# Nanobody mutations at the surface of a bacterial AMP-binding protein

## The target and its site

The target was a bacterial AMP-binding protein, of which this sequence may represent a single domain.

Target sequence: SSDLYASRLAAHLAARGVTNESIVGVLSERSPDMLIAVLAVLKAGGAYLPLDPAYPKERLSYMLKDSGASLLLTQPGCSAPNFSGETLEVDMTSLASEKAENQ

The site combined helices, strands and connecting loops, presenting both hydrophobic side chains and exposed backbone. The binder was a nanobody (VHH) of 122 residues.

Starting design: QVQLVESGGGLVQAGGSLRLSCAASGSTFIFLSMGWYRQAPGKQRELVAVITPGGRIAYADSVEGRSTISSDNAKNTVYLQLSSLKPEDTAVYYCNAQARDRSGATIIGKYWGQGTQVTVSS

Here is the predicted structure of the unmutated complex.
């Protein structure tokens, strides 16, 4: 379920230091997969910053810097902007496939 | 800034229903999320339901099918309808909002209400 996938991602985010003081950028097309990433950030206690991949990379970099974001979650196939913090590529469909293949 | 005031909690028998309300007031903001968390005795606070821009809604598995989140944007109010209540739903329910405080700015605020107690008796 979306809740289960979001909980798993939230645990990963918490392990990387996401707390209630953290801002996490979410660079994704508007989609059900974006909602999972948003839920994960909320479950980890952080706040999310939505980033539209259609924006110029300079604008995306400014938004990340201005917000004080410490982590950026990206959708596969999205070009990441320049960002001084950590970037994680998250493929929600790949996570679902990996779970199905686990014995 | 943004102030959140919950109401609608109380004592209800198992199988009953309650409607929680959260009214937001304060300076003009663009909301990124509004929703509900709960904290049962001896447990960590958990997400219950959230609504995001464009009307996208998510529920925790524990309440899916038994809860409905909705909003009245004209009143800056979010509702959580709880039905088929069980004793394990007993908790303090907290309204939460994340908001951007100006257009184009990337300053994000997080806001919590004081909580409203829901007690479900068997």
């Amino acid at each position: 379920s979306s809740d289960l996938y979001a909980s798993r991602l939230a645990a990963h985010l918490a392990a990387r230091g996401v707390t209630n003081e953290s801002i996490v950028g979410v660079l994704s097309e508007r989609s059900p997969d974006m909602l999972i990433a948003v839920l994960a950030v909320l479950k980890a206690g952080g706040a999310y910053l939505p980033l539209d991949p259609a924006y110029p990379k300079e604008r995306l970099s400014y938004m990340l810097k201005d917000s004080g974001a410490s982590l950026l979650l990206t959708q596969p196939g999205c070009s990441a902007p320049n960002f001084s913090g950590e970037t994680l590529e998250v493929d929600m469909t790949s996570l679902a496939s990996e779970k199905a293949e686990n014995q | 800034q943004v102030q959140l005031v919950e109401s609608g909690g109380g004592l209800v028998q198992a199988g009953g229903s309650l409607r929680l309300s959260c009214a937001a007031s304060g300076s003009t903001f663009i909301f990124l999320s509004m929703g509900w968390y709960r904290q049962a005795p001896g447990k960590q606070r958990e997400l219950v339901a959230v609504i995001t821009p464009g009307g996208r809604i998510a529920y925790a598995d524990s309440v899916e099918g038994r809860s409905t989140i909705s909003s009245d944007n004209a009143k800056n109010t979010v509702y959580l309808q709880l039905s088929s209540l069980k004793p394990e739903d007993t908790a303090v329910y907290y309204c939460n909002a994340q908001a951007r405080d100006r257009s184009g700015a990337t300053i994000i605020g997080k806001y919590w209400g004081q909580g409203t107690q829901v007690t479900v008796s068997s």

Residues are numbered sequentially along each chain, without an antibody numbering scheme. All structures and effects were computed, and none was confirmed by experiment. Each mutant was compared with the template, meaning the best design up to that point.

## The three CDR loops

Mutating Thr106 to Leu in CDR3 gave a nanobody predicted to bind much worse. The threonine had rested against target Leu49, Met63, Asp66 and Ser67, hydrogen bonding to Asp66 through both backbone and side chain. Leucine lacks the hydroxyl, which may have mattered in this background, but the mutant could not be placed reliably on the target.

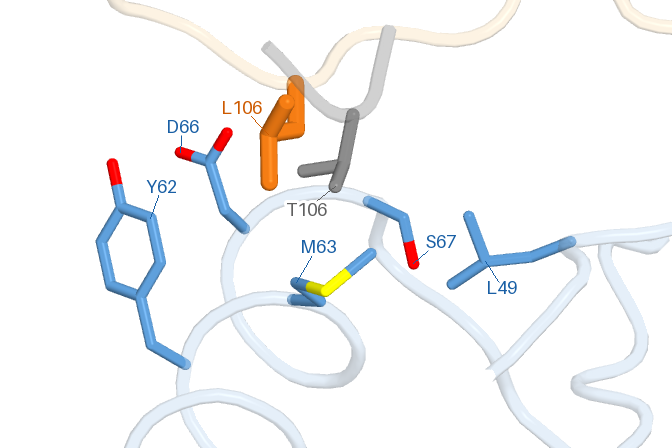
Thr106 to Leu near target Leu49, Met63 and Asp66, with the old side chain gray, the new one orange and target residues blue. In every panel, a dashed line is a polar contact in that particular model; a bond that most other predictions lack is treated as absent in the text.

A mutant combining Leu32 to Tyr in CDR1 with Val50 to Ser, Thr52 to Asn and Pro53 to Leu in CDR2 was also predicted to bind much worse. Leu32 had lain against target Tyr48 and Pro50, and Val50 against target Leu42, whereas the other two residues only grazed the surface. Disturbed hydrophobic packing was a plausible cause, although no dependable pose emerged and no single mutation could be blamed.

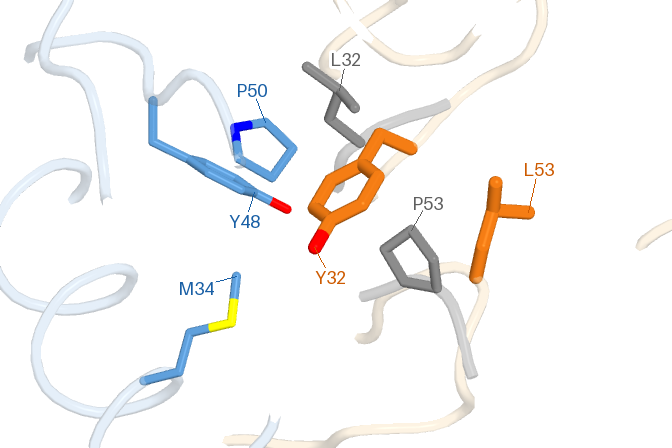
Leu32 to Tyr and Pro53 to Leu, laid onto the earlier pose, with target Met34, Tyr48 and Pro50.

With Ile57 to Thr in CDR2, the nanobody was predicted to bind better, and this mutant became the template. Either side chain merely brushed target Leu35, so direct contacts did not explain the gain. Binder Val50 newly reached target Leu39, suggesting a small adjustment of the loop.

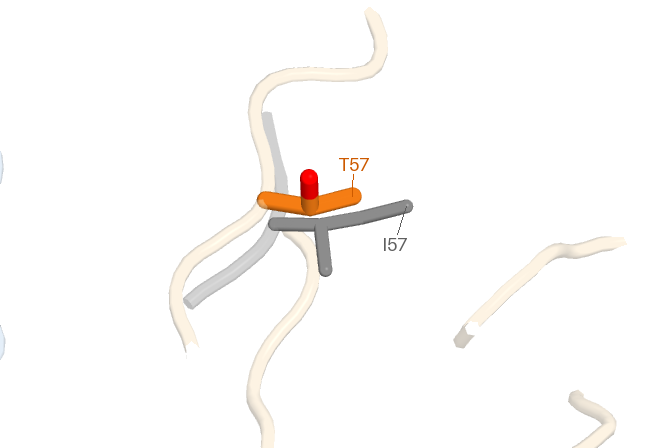
Ile57 to Thr, with no target residue near enough to be drawn.

Ser33 to Leu in CDR1, Pro53 to Ser and Arg56 to Met in CDR2, and Thr106 to Leu in CDR3 together yielded a mutant predicted to bind better. Leu33 settled against target Leu42 and Tyr48, which serine had hardly reached. Met56 extended the arginine's contact with target Ser31 to Arg30 and Leu35, while Ser53 made no lasting contact. Leu106 kept the threonine's packing partners and its backbone hydrogen bond to target Asp66.

The added hydrophobic packing may have outweighed the contacts lost by binder Val50 with target Leu39 and by binder Gln98 with target Leu42. All four mutations entered the template, so Leu106 was tolerated in this setting, though not shown to be helpful itself.

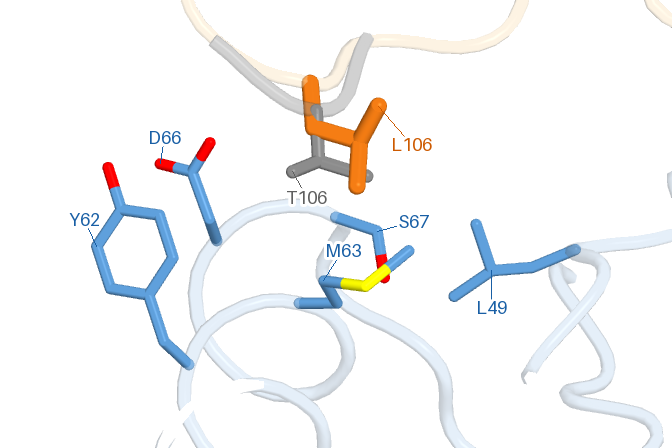
Thr106 to Leu beside target Leu49, Met63, Asp66 and Ser67.

## The target strands and adjoining helix

The CDR3 mutant Gln98 to Asn was predicted to bind much worse. Glutamine had hydrogen bonded to the backbone of target Gly46 and Tyr48 while lying against Ala47. Asparagine carries the same amide on a chain one carbon shorter and probably could not span both partners, though no reliable pose was available to confirm this.

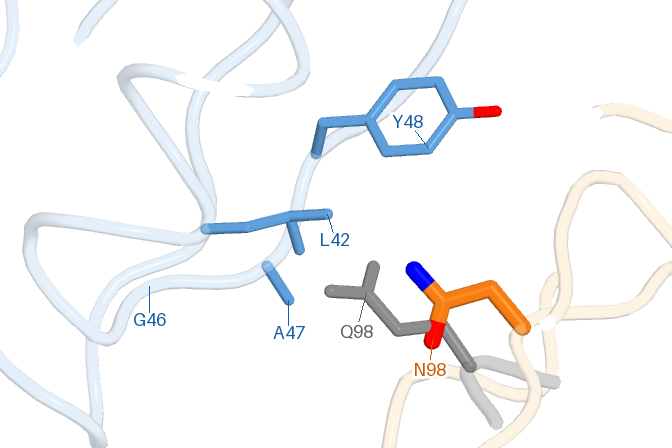
Gln98 to Asn with target Gly46, Ala47 and Tyr48.

Gln98 to Tyr likewise produced a much worse binder in the prediction. The ring met target Leu42, but the hydrogen bonds disappeared and the nanobody shifted, separating binder Leu32, Ala58 and Leu106 from target Pro50, Leu39 and Met63, respectively. A bulky ring appeared to be a poor substitute for an amide matched to the target backbone.

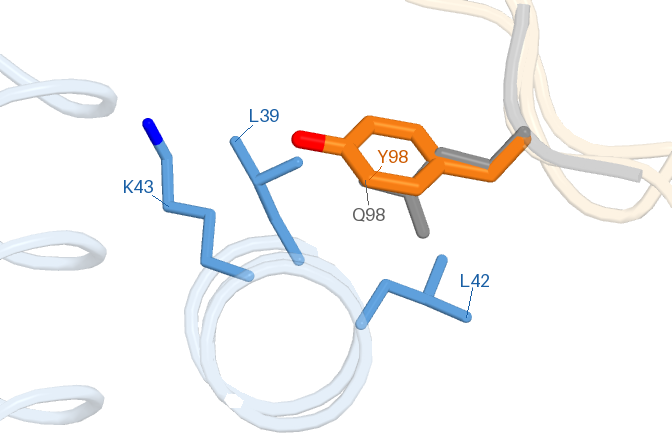
Gln98 to Tyr, with the old binder laid onto the new pose, near target Leu39, Leu42 and Lys43.

Predicted binding was worse after mutation of Ile108 to Phe in CDR3. Isoleucine had sat against target Ile23 and Leu49; phenylalanine kept Ile23 but traded Leu49 for Glu21 and Ala47. Binder Gln98 lost its bond to target Gly46, and binder Leu106 lost its contact with target Met63 and its bond to Asp66, as though the larger side chain had displaced the loop.

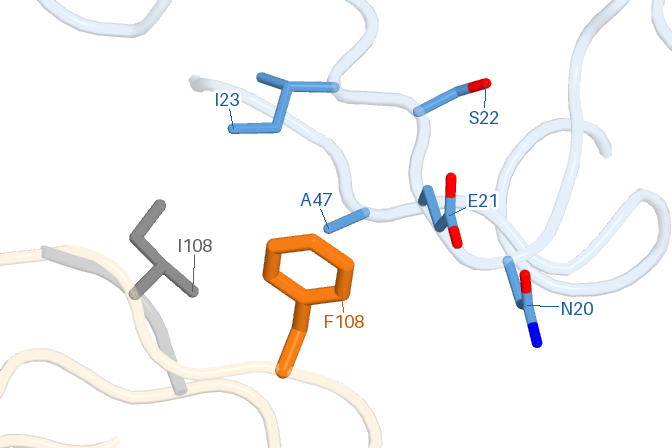
Ile108 to Phe, with the old binder laid onto the new pose, near target Glu21, Ile23 and Ala47.

When Val50 was changed to Trp in CDR2, the mutant was predicted to bind much worse. Valine had fitted against Leu42 on the target helix. The indole was probably too large for that space, although the mutant's position on the target remained uncertain.

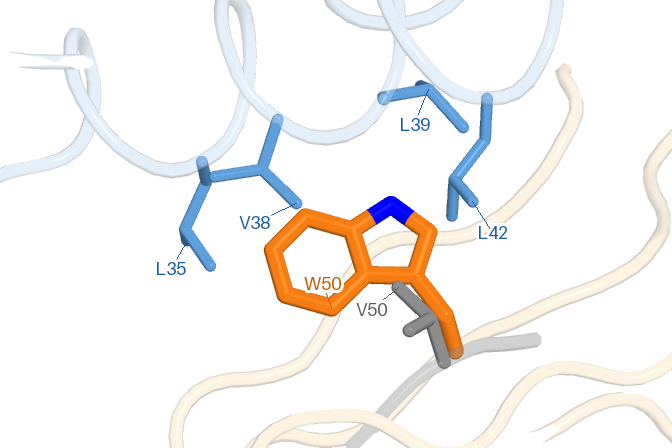
Val50 to Trp facing target Leu35, Val38, Leu39 and Leu42.

## The target loops at either side

Met56 to Trp in CDR2 led to much worse predicted binding. Tryptophan retained the methionine's contacts with target Arg30, Ser31 and Leu35 and added Pro32, yet binder Gln98 lost its hydrogen bond to target Gly46. Accommodating the rigid ring may have disturbed the fit elsewhere.

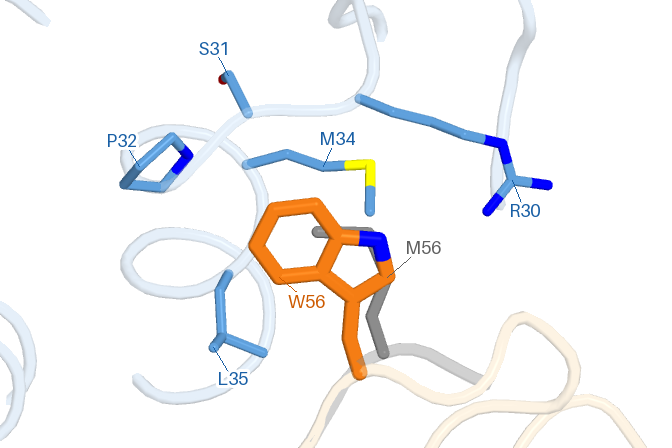
Met56 to Trp with target Arg30, Ser31, Pro32 and Leu35.

A mutant carrying Lys110 to Thr in CDR3 was predicted to bind worse. Lysine had stretched past target Ala47 to hydrogen bond with the backbone of target Asn20 and Gly45, where carbonyl oxygens suit its charged amino group. The short threonine made neither bond and scarcely met Ala47.

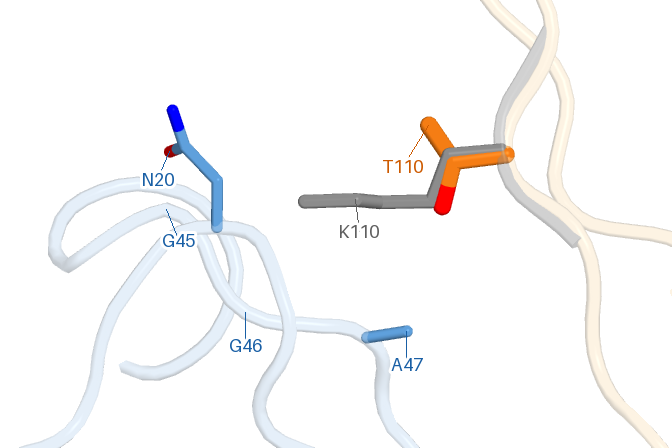
Lys110 to Thr near target Asn20, Gly45 and Ala47.

For Lys110 to Asn, the prediction was much worse binding. Asparagine held no persistent contact with the target. Together with the threonine mutant, this suggested that polarity alone was insufficient without lysine's reach or charge.

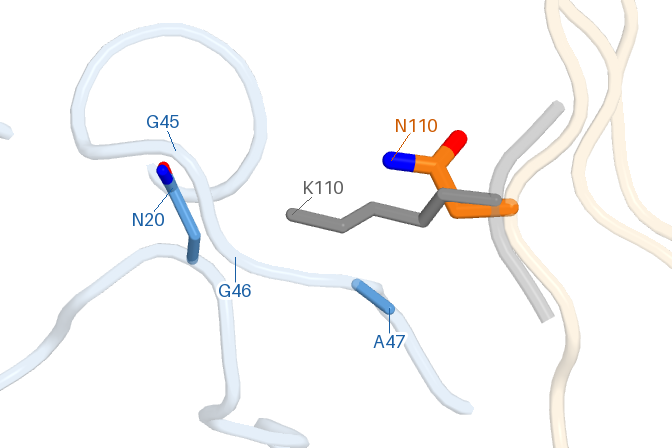
Lys110 to Asn near target Asn20, Gly45 and Ala47.

Reverting Met56 to Arg gave a mutant predicted to bind much worse. Arginine hydrogen bonded to the backbone of target Ser31 and kept Leu35, but no longer lay against target Arg30, whose like charge may have disfavored it. Although binder Val50 regained target Leu39, CDR3 lost its bonds to target Gly46 and Asp66 and its contact with Met63. This single reversion supported a real contribution from Met56 to the earlier combined gain.

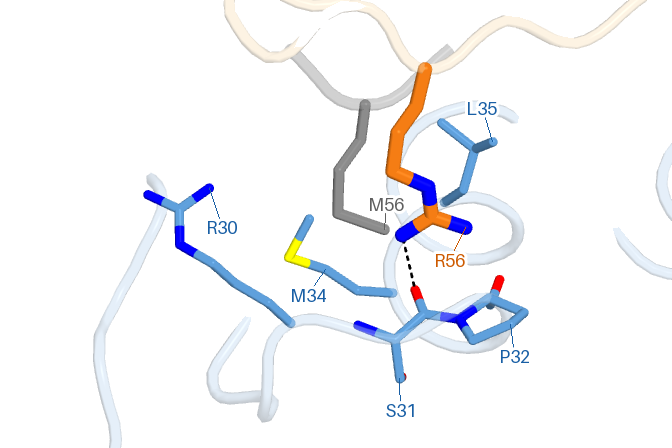
Met56 to Arg with target Arg30, Ser31 and Leu35.

## CDR2 at the helix and CDR3 at the strand

The CDR2 mutation Thr52 to Ser was predicted to make binding much worse. Threonine had lightly touched target Leu35 and Tyr48, and removing its methyl group left no stable contact. The surrounding packing rearranged: binder Leu33, Val50 and Ile108 gained target Val38, Leu39 and Ala47, respectively, while Val50 left target Leu42 and CDR3 lost target Gly46 and Met63. Nonpolar bulk at position 52 may therefore have helped seat the nanobody.

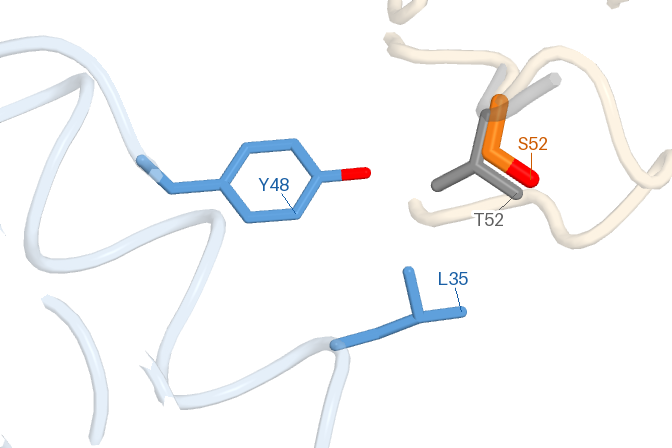
Thr52 to Ser beside target Leu35 and Tyr48.

With Met56 to Phe, the nanobody was predicted to bind much worse. The ring touched target Ser31, Pro32 and Leu35 but gave up Arg30, and CDR3 again lost its interactions with target Gly46, Met63 and Asp66. As with tryptophan, an aromatic ring seemed to fit less well than the slender, flexible methionine.

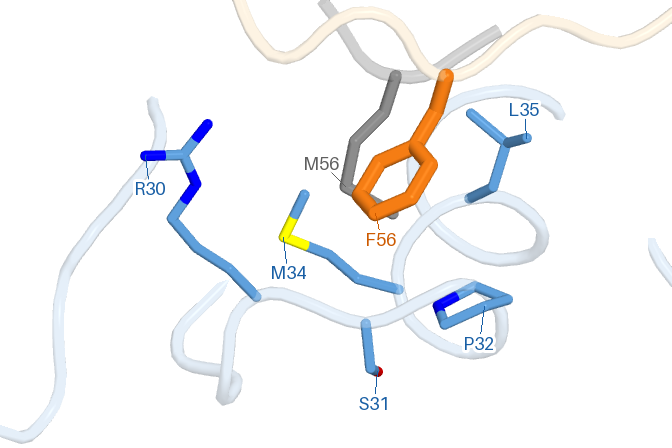
Met56 to Phe with target Arg30, Ser31, Pro32 and Leu35.

Met56 to Leu, Thr57 to Ile, Gln98 to Met and Leu106 to Thr were combined in a mutant predicted to bind worse. Leu56 retained only target Leu35, which Ile57 grazed as threonine had. Met98 lay against target Leu42, Ala47 and Tyr48 without the glutamine's hydrogen bonds. Thr106 restored a side-chain bond to target Asp66 but did not reach Met63. The losses at positions 56 and 98 were plausible causes, though the effects could not be separated.

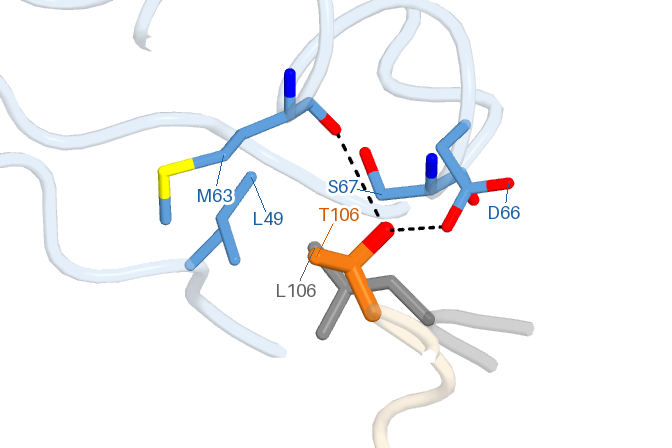
Leu106 to Thr with target Leu49, Met63, Asp66 and Ser67.

Mutation of Thr52 to Leu gave a design predicted to bind better, which became the template. Where threonine had only skimmed the surface, leucine made firm contact with target Leu35 and Val38. It apparently filled a hydrophobic space along the helix, consistent with the opposite effect of the smaller serine.

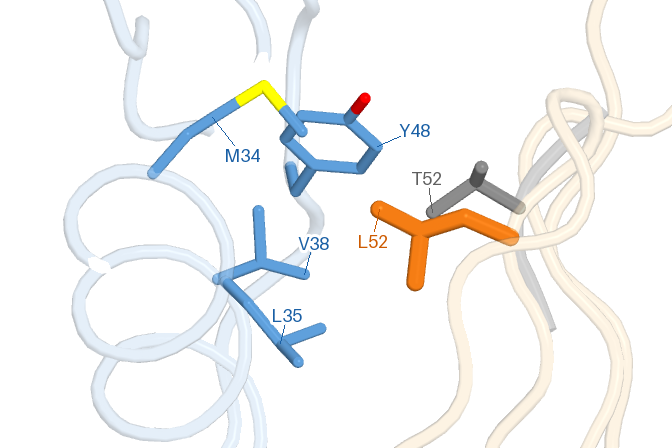
Thr52 to Leu with target Met34, Leu35, Val38 and Tyr48.

On this template, Gln98 to Asn was again predicted to bind much worse. Asparagine kept the hydrogen bond to the backbone of target Tyr48 but missed Gly46 and Ala47. Binder Leu106 moved from target Met63, Asp66 and Ser67 to Ile23, and new contacts by binder Val50 and Ile108 did not compensate. The result supported the inference that the amide needed glutamine's full length.

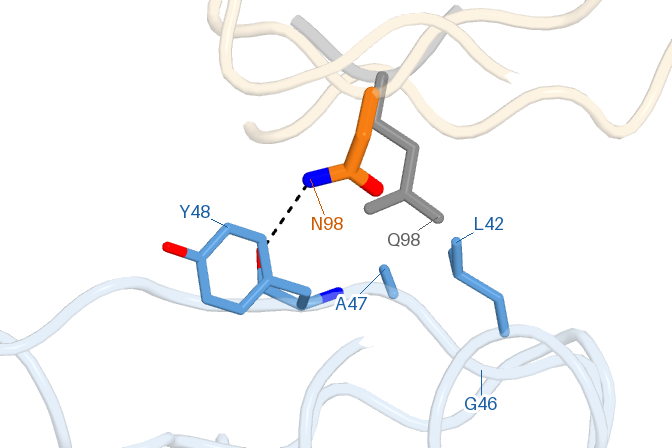
Gln98 to Asn with target Leu42, Gly46, Ala47 and Tyr48.

## The assembled interface

The best design overall carried Ser33 to Leu, Thr52 to Leu, Pro53 to Ser, Arg56 to Met, Ile57 to Thr and Thr106 to Leu. It was predicted to bind much better than the starting nanobody, with a confidently modelled interface.

Final design: QVQLVESGGGLVQAGGSLRLSCAASGSTFIFLLMGWYRQAPGKQRELVAVILSGGMTAYADSVEGRSTISSDNAKNTVYLQLSSLKPEDTAVYYCNAQARDRSGALIIGKYWGQGTQVTVSS

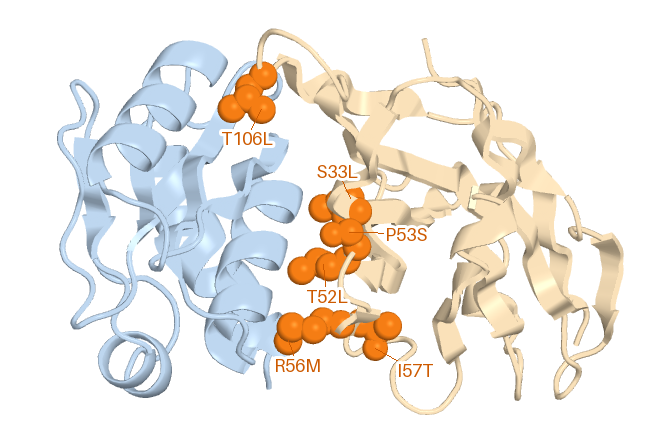
The final complex, with the target pale blue, the binder pale orange and side chains that differ from the start as orange spheres.

The predictions favored mostly aliphatic side chains over the target's hydrophobic face. Binder Leu32 and Leu33 covered target Tyr48 and its surroundings, while Val50, Leu52 and Ala58 lined the helix bearing target Leu35, Val38, Leu39 and Leu42. Flexible Met56 suited target Ser31 and Leu35, and Ile108 suited target Leu49. Binder Leu106 met target Met63 and Ser67 and bonded through its backbone to Asp66, but its value depended on the other mutations. Thr57 was preferred for reasons that remained unclear.

At exposed target backbone, the predictions favored long polar side chains: binder Gln98 for target Gly46 and Tyr48, and binder Lys110 for target Asn20 and Gly45. Framework Asp61 also bonded to target Ser1 and Asp3, despite the latter's like charge, but was never varied. The computed outcomes argued against aromatic rings at binder positions 50, 56, 98 and 108, arginine at 56, and shortening the side chains at 52, 98 or 110.